Biochemist: The target is a ribosomal L7Ae/L30e/S12e/Gadd45 family protein from Eubacteriales.

Target sequence: MDNRLLSLLGIARRAGKLCLGSDAVQETALKGGCPLILFASDLSPRTARTVLAAAAKGNVETATLRENMDEIGCAIGKRTGVIAVNDKGFAKKLLALNAED

Starting minibinder: NGEEERLSPEARRLLRQLARELLAKAREAEAYLRRRGITNPRIFSAVYQFAQLYYRSVKRLAERNPEDADRIIERYNARRFLRELEEFIREILQ

Computed backbone of the complex, before any changes:
């Protein structure tokens, strides 16, 4: 079954529009924000707590994906539980796809 | 999935109870934050997203260890979540 969200995430990665990993994403959230932060479905609660706090302070929208870190890793070439989307167009489409179903 | 089907009826019941308790704690935190004058809906969303991620983590651990599931769910209970939630709130308000 095609996964349109993961396909779009791969396109955004190749376009240079993703920031990956907890530390880098927290820094992005606090230093001026970004349109969207995404969490893998299996992100640890401890990491989630820290990144969610940074996102809230930076007034950054967040969403939790149905996909896990392994599925994300296959789509973008790096296994991660935390992604900042640095482009409003990609962010809008990714949110819409995540809200389907 | 098939992992959930291996859980005992008691473990499944404990997970449903945990879900309700975590939601109750998140609602209490939202009410507290509103009384503190917080109006930013992203902060409220963050509280509920944290509760959801906590629940999923406990559920996954129980499903991967069905022989210990009851003990896992009771160990990672709503009281333990409350301590994490209090730290979360402190960090947000900082």
């Amino acid at each position: 079954m095609d996964n349109r969200l993961l396909s779009l995430l791969g396109i955004a990665r190749r376009a240079g529009k993703l920031c990956l990993g907890s530390d880098a994403v927290q820094e992005t959230a606090l230093k001026g924000g970004c349109p969207l932060i995404l969490f893998a479905s299996d992100l640890s609660p401890r990491t989630a707590r820290t990144v969610l706090a940074a996102a809230a302070k930076g007034n950054v929208e967040t969403a939790t994906l149905r996909e896990n870190m392994d599925e994300i890793g296959c789509a973008i070439g790096k296994r991660t539980g935390v992604i900042a989307v640095n482009d409003k167009g990609f962010a809008k489409k990714l949110l819409a796809l995540n809200a389907e179903d | 999935n098939g992992e959930e089907e291996r859980l005992s009826p008691e473990a499944r019941r404990l997970l449903r109870q945990l879900a309700r308790e975590l939601l109750a704690k998140a609602r209490e935190a939202e009410a507290y934050l509103r009384r503190r004058g917080i109006t930013n809906p992203r902060i409220f969303s963050a509280v509920y997203q944290f509760a959801q991620l906590y629940y999923r983590s406990v559920k996954r651990l129980a499903e991967r260890n069905p022989e210990d599931a009851d003990r896992i769910i009771e160990r990672y209970n709503a009281r333990r979540f409350l301590r994490e939630l209090e730290e979360f709130i402190r960090e947000i308000l900082q």

All structures and changes in binding here are predicted rather than measured.

The first step mutates binder Arg42 to Lys and Phe50 to Tyr. What happens?

Structural biologist: Predicted binding is improved, making this the current lead. Both positions lie in binder helix 3. Lys42 still rests against target Asn59, Val60 and Glu61, without arginine's hydrogen bond to Asn59, and Tyr50 keeps a ring against target Pro45 and Arg49. These contacts don't explain the gain, and neither mutation can be credited alone.

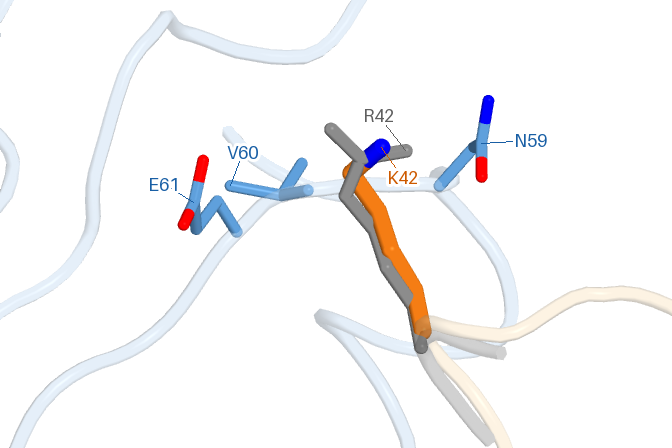
Binder Arg42 to Lys, with the old side chain gray, the new one orange, and target Asn59, Val60 and Glu61 blue. These views use one predicted model apiece and draw its polar contacts as dashes; the text goes by what most predictions agree on, which may be fewer bonds.

Biochemist: What about binder Gln52 to His with Ile92 to Phe?

Structural biologist: Predicted binding is essentially unchanged, so the lead stays. In helix 3, His52 gives up a faint contact with target Thr64. In helix 5, Phe92 meets target Ala53 and Ala56 just as isoleucine does, so the larger ring finds no new partner.

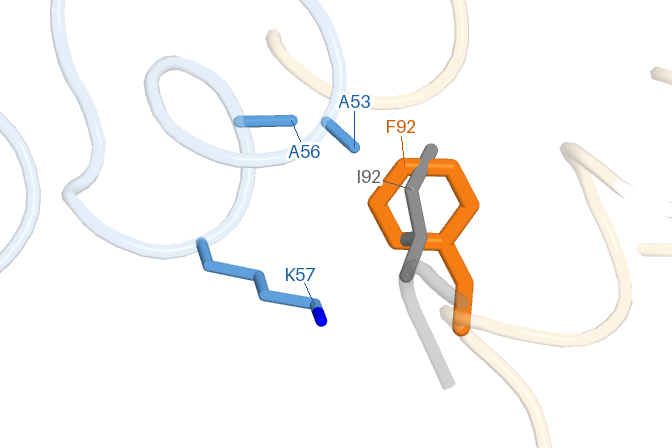
Binder Ile92 to Phe, with target Ala53, Ala56 and Lys57.

Biochemist: And binder Ile92 to Ala?

Structural biologist: That comes out behind in the prediction. Alanine keeps target Ala53 but no longer reaches Ala56. Covering those small hydrophobic residues probably takes a larger side chain, such as isoleucine or phenylalanine.

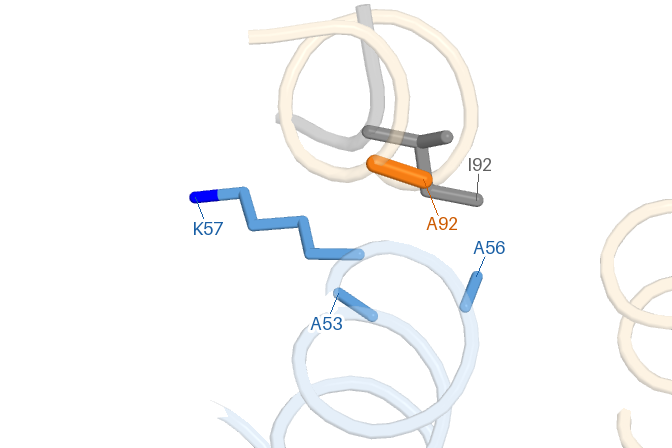
Binder Ile92 to Ala, with target Ala53, Ala56 and Lys57.

Biochemist: How does binder Arg60 to Lys fare?

Structural biologist: It is predicted to bind more weakly. Arginine, in helix 3, lies against Asp42 in a target loop, which lysine only grazes. The salt bridge from binder Glu84 to target Arg49 also disappears. Keeping the positive charge is apparently not enough.

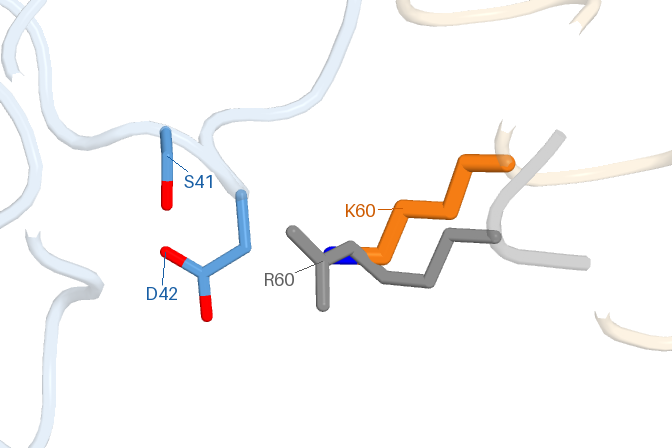
Binder Arg60 to Lys, beside target Ser41 and Asp42.

Biochemist: What follows from binder Arg56 to Pro and Glu91 to Pro?

Structural biologist: Predicted binding is reduced. Position 56 loses its light contacts with target Ser41, Thr64 and Leu65, while position 91 loses target Ala53 and a backbone hydrogen bond to Lys57. Proline lacks the amide hydrogen that helices rely on, so it may distort helices 3 and 5, though the two effects can't be separated.

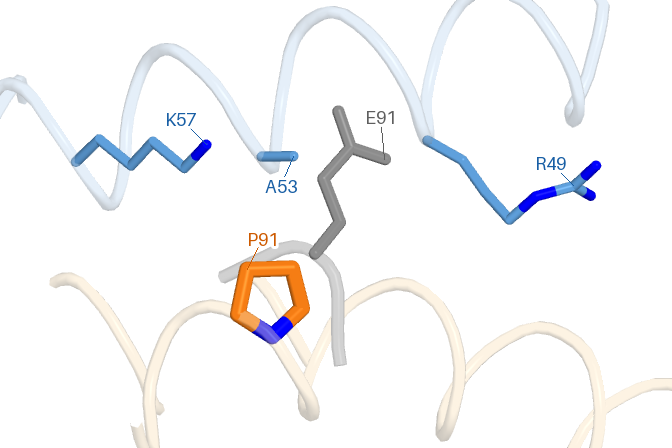
Binder Glu91 to Pro, with target Arg49, Ala53 and Lys57.

Biochemist: And binder Arg60 to Thr?

Structural biologist: This falls far behind the current lead in the prediction. Threonine touches target Ser41 instead of Asp42, and binder Tyr50 and Glu84 lose target Pro45 and Arg49, respectively. A short, branched side chain seems unable to hold the Asp42 contact.

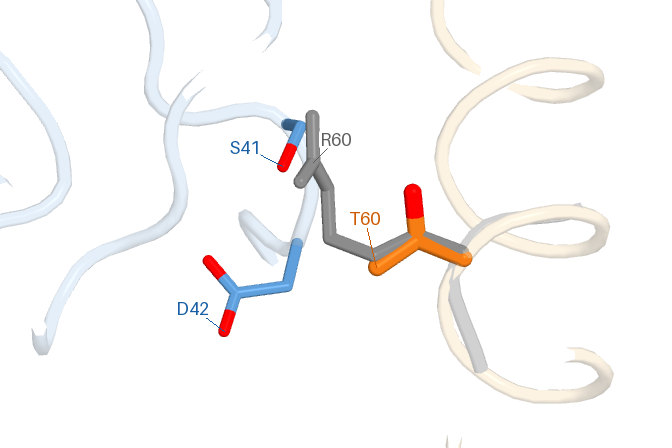
Binder Arg60 to Thr near target Ser41 and Asp42, with the old binder overlaid on the new pose.

Biochemist: What does binder Gln49 to Val do?

Structural biologist: It is predicted to bind much more tightly, and becomes the current lead. Glutamine, in helix 3, touches target Leu52 and hydrogen bonds to Thr62 and Thr64. Valine gives up those bonds and nestles among target Phe39, Leu52, Thr62, Ala63 and Thr64. A compact hydrophobic group probably suits this patch between helix and strands better. New hydrogen bonds also form around it, from binder Lys42, Ser45 and Gln52 to the target's Asn59 backbone, Glu61 and Thr64, respectively.

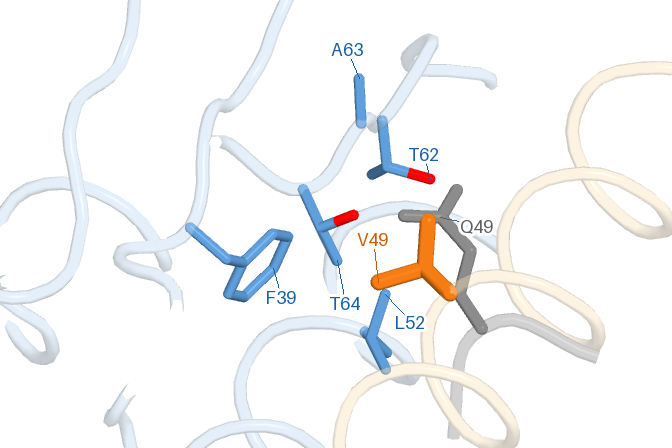
Binder Gln49 to Val, among target Phe39, Leu52, Thr62, Ala63 and Thr64.

Biochemist: How about binder Leu53 to Gln?

Structural biologist: Predicted binding is sharply reduced. Leucine, a helical turn from binder Val49, covers target Phe39, Ser41 and Thr64. Glutamine instead touches target Ala48 and hydrogen bonds to Thr64. That bond apparently cannot repay the lost hydrophobic contact with Phe39.

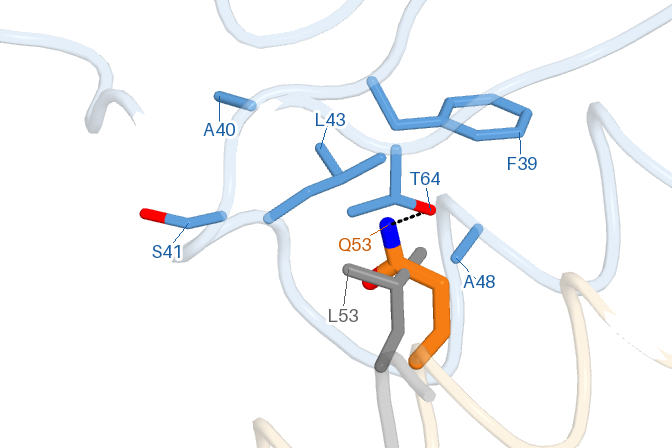
Binder Leu53 to Gln, with target residues including Phe39, Ser41, Ala48 and Thr64.

Biochemist: And binder Ser57 to Asp together with Ile73 to Val?

Structural biologist: The prediction is about level, and neither is kept. Aspartate in helix 3 sits against target Pro45 as serine does, while position 73, in helix 4, makes no lasting target contact either way.

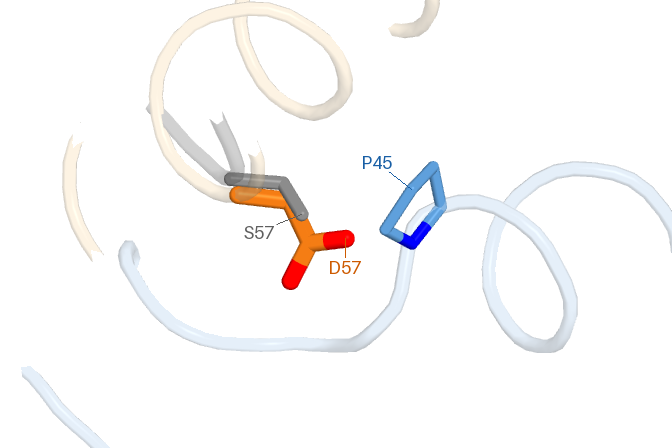
Binder Ser57 to Asp, beside target Pro45.

Biochemist: What happens with binder Arg60 to Met?

Structural biologist: Predicted binding is about the same, so arginine stays. Methionine loses the hydrogen bond to target Asp42's backbone but still lies against that residue. Since lysine and threonine both weaken or lose this contact, albeit in an earlier lead, packing here may matter more than charge.

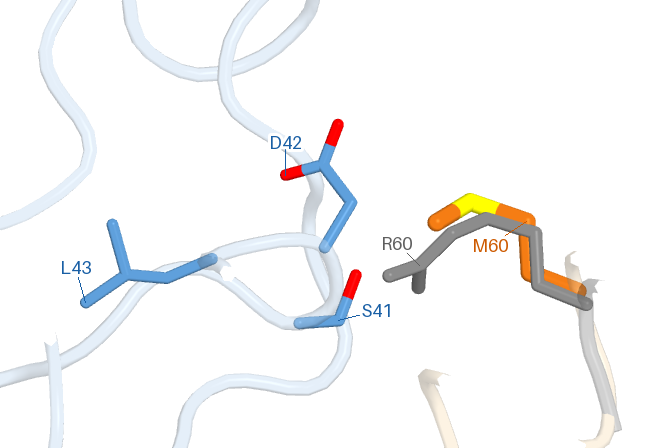
Binder Arg60 to Met, with target Ser41, Asp42 and Leu43.

Biochemist: What about binder Asn40 to Ser with Ala46 to Ile?

Structural biologist: The pair roughly ties with the current lead in the prediction and is set aside. Ser40, in a loop, preserves the hydrogen bond to target Asn59. Ile46, in helix 3, reaches beyond target Leu52 to Ala55, Ala56 and Thr62, but binder Lys42 and Ser45 lose their hydrogen bonds, perhaps offsetting that.

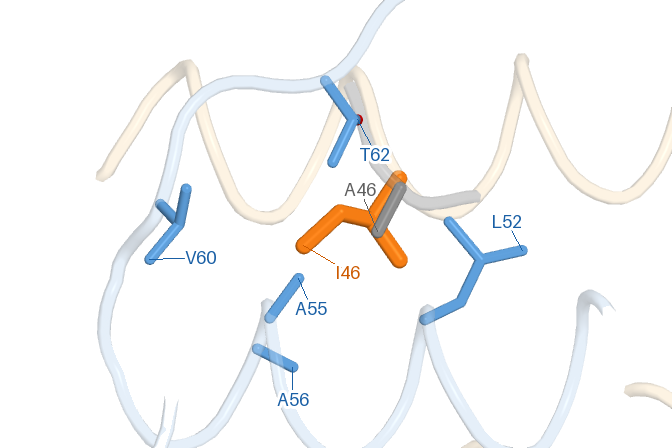
Binder Ala46 to Ile, with target Leu52, Ala55, Ala56, Val60 and Thr62.

Biochemist: And binder Ala46 to Val?

Structural biologist: Predicted binding is effectively unchanged, so alanine remains. Valine keeps target Leu52 and adds Ala56, which binder Ile43 now touches too. There seems to be room for more bulk here, but little reward.

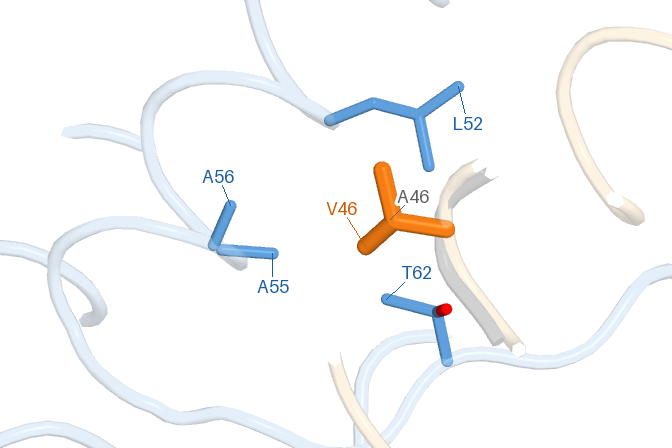
Binder Ala46 to Val, with target Leu52, Ala55, Ala56 and Thr62.

Biochemist: How does binder Ser45 to Asn do?

Structural biologist: It comes out about even in the prediction and isn't carried forward. This helix 3 position keeps its hydrogen bond to target Glu61 and adds bonds to Thr62, while binder Val49 loses target Ala63. New polar bonds may gain little because they replace bonds to water.

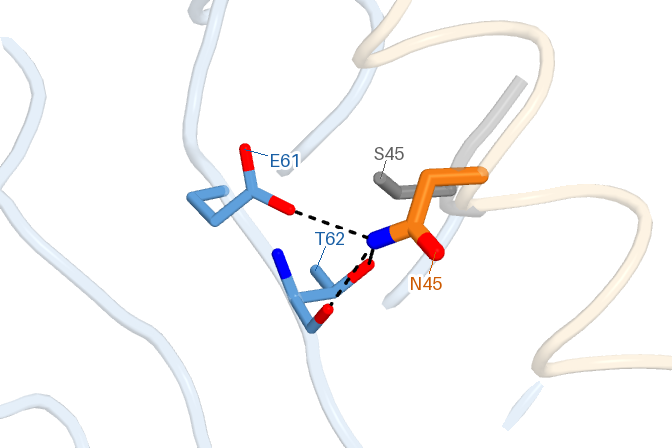
Binder Ser45 to Asn, beside target Glu61 and Thr62.

Biochemist: What comes of binder Phe88 to Ala and Gln94 to Phe?

Structural biologist: This step is predicted to weaken binding. Phe88, in helix 5, spans target Arg49, Leu52 and Ala53, whereas alanine reaches only Arg49. Position 94, at the binder's tip, has no stable target contact before or after. Losing the ring at 88 is the likelier cause, though it isn't isolated.

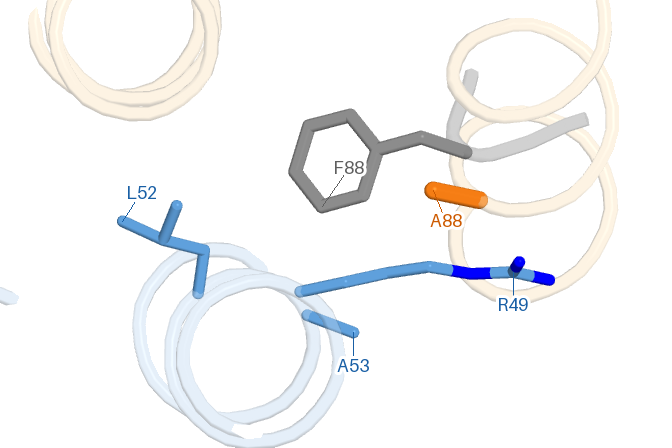
Binder Phe88 to Ala, with target Arg49, Leu52 and Ala53.

Biochemist: And binder Lys42 to Arg with Phe88 to Leu?

Structural biologist: They come out behind in the prediction. Arg42 still lies along target Asn59, Val60 and Glu61 but lacks lysine's bond to the Asn59 backbone. Leu88 keeps phenylalanine's partners, perhaps covering them less fully. Either mutation could be responsible.

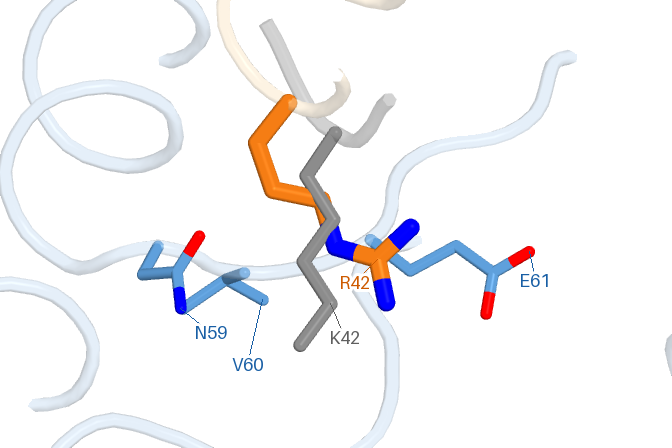
Binder Lys42 to Arg, with target Asn59, Val60 and Glu61.

Biochemist: What does binder Gln52 to Tyr do?

Structural biologist: It is predicted to bind far more weakly. The hydrogen bond to target Thr64 gives way to simple contact, and binder Ser45, Val49 and Arg56 lose target Glu61, Ala63 and Ser41, respectively. The bulky ring may unsettle the helix's fit along the target strand. The smaller histidine appears tolerated, but in a paired step on a lead lacking that bond.

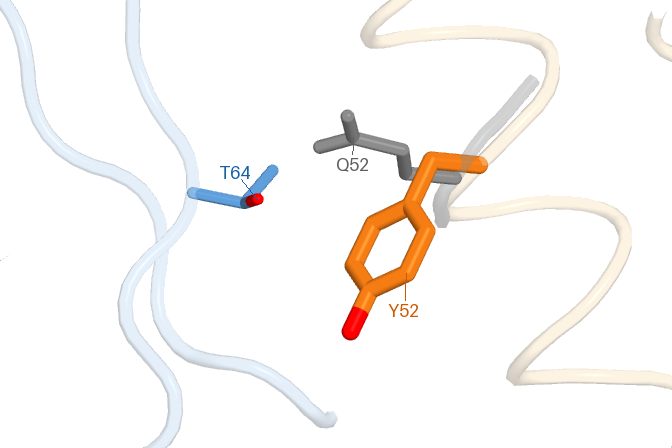
Binder Gln52 to Tyr, beside target Thr64.

Biochemist: Which design is best overall?

Structural biologist: The one carrying Arg42 to Lys, Phe50 to Tyr and Gln49 to Val. Its predicted binding is greatly improved over the start, and its interface is modelled with confidence.

Final sequence: NGEEERLSPEARRLLRQLARELLAKAREAEAYLRRRGITNPKIFSAVYVYAQLYYRSVKRLAERNPEDADRIIERYNARRFLRELEEFIREILQ

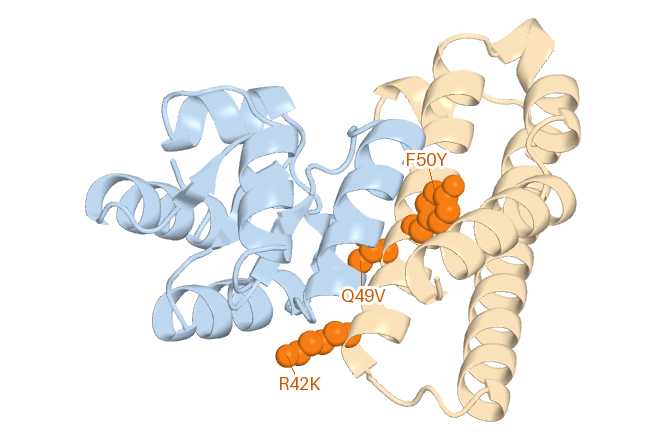
The final complex, with the target pale blue, the binder pale orange and the side chains that differ from the start as orange spheres.

Biochemist: So what does this target want from a binder?

Structural biologist: The predictions favor a hydrophobic center on binder helix 3, with compact Val49 and Leu53 against target Phe39 and the strand bearing Thr64. On helix 5, they favor sizeable hydrophobic residues at 92, and probably 88, over target Leu52, Ala53 and Ala56. Around that center, binder Lys42, Ser45 and Gln52 supply hydrogen bonds, Tyr50 covers target Pro45 and Arg49, and position 60 does best with a side chain that stays against target Asp42, as arginine and methionine do.

They disfavor glutamine at binder positions 49 or 53, tyrosine at 52, lysine or threonine at 60, alanine at 92, and probably prolines in the contacting helices. Extra bulk at 46 or extra hydrogen bonds at 45 brings no clear predicted gain.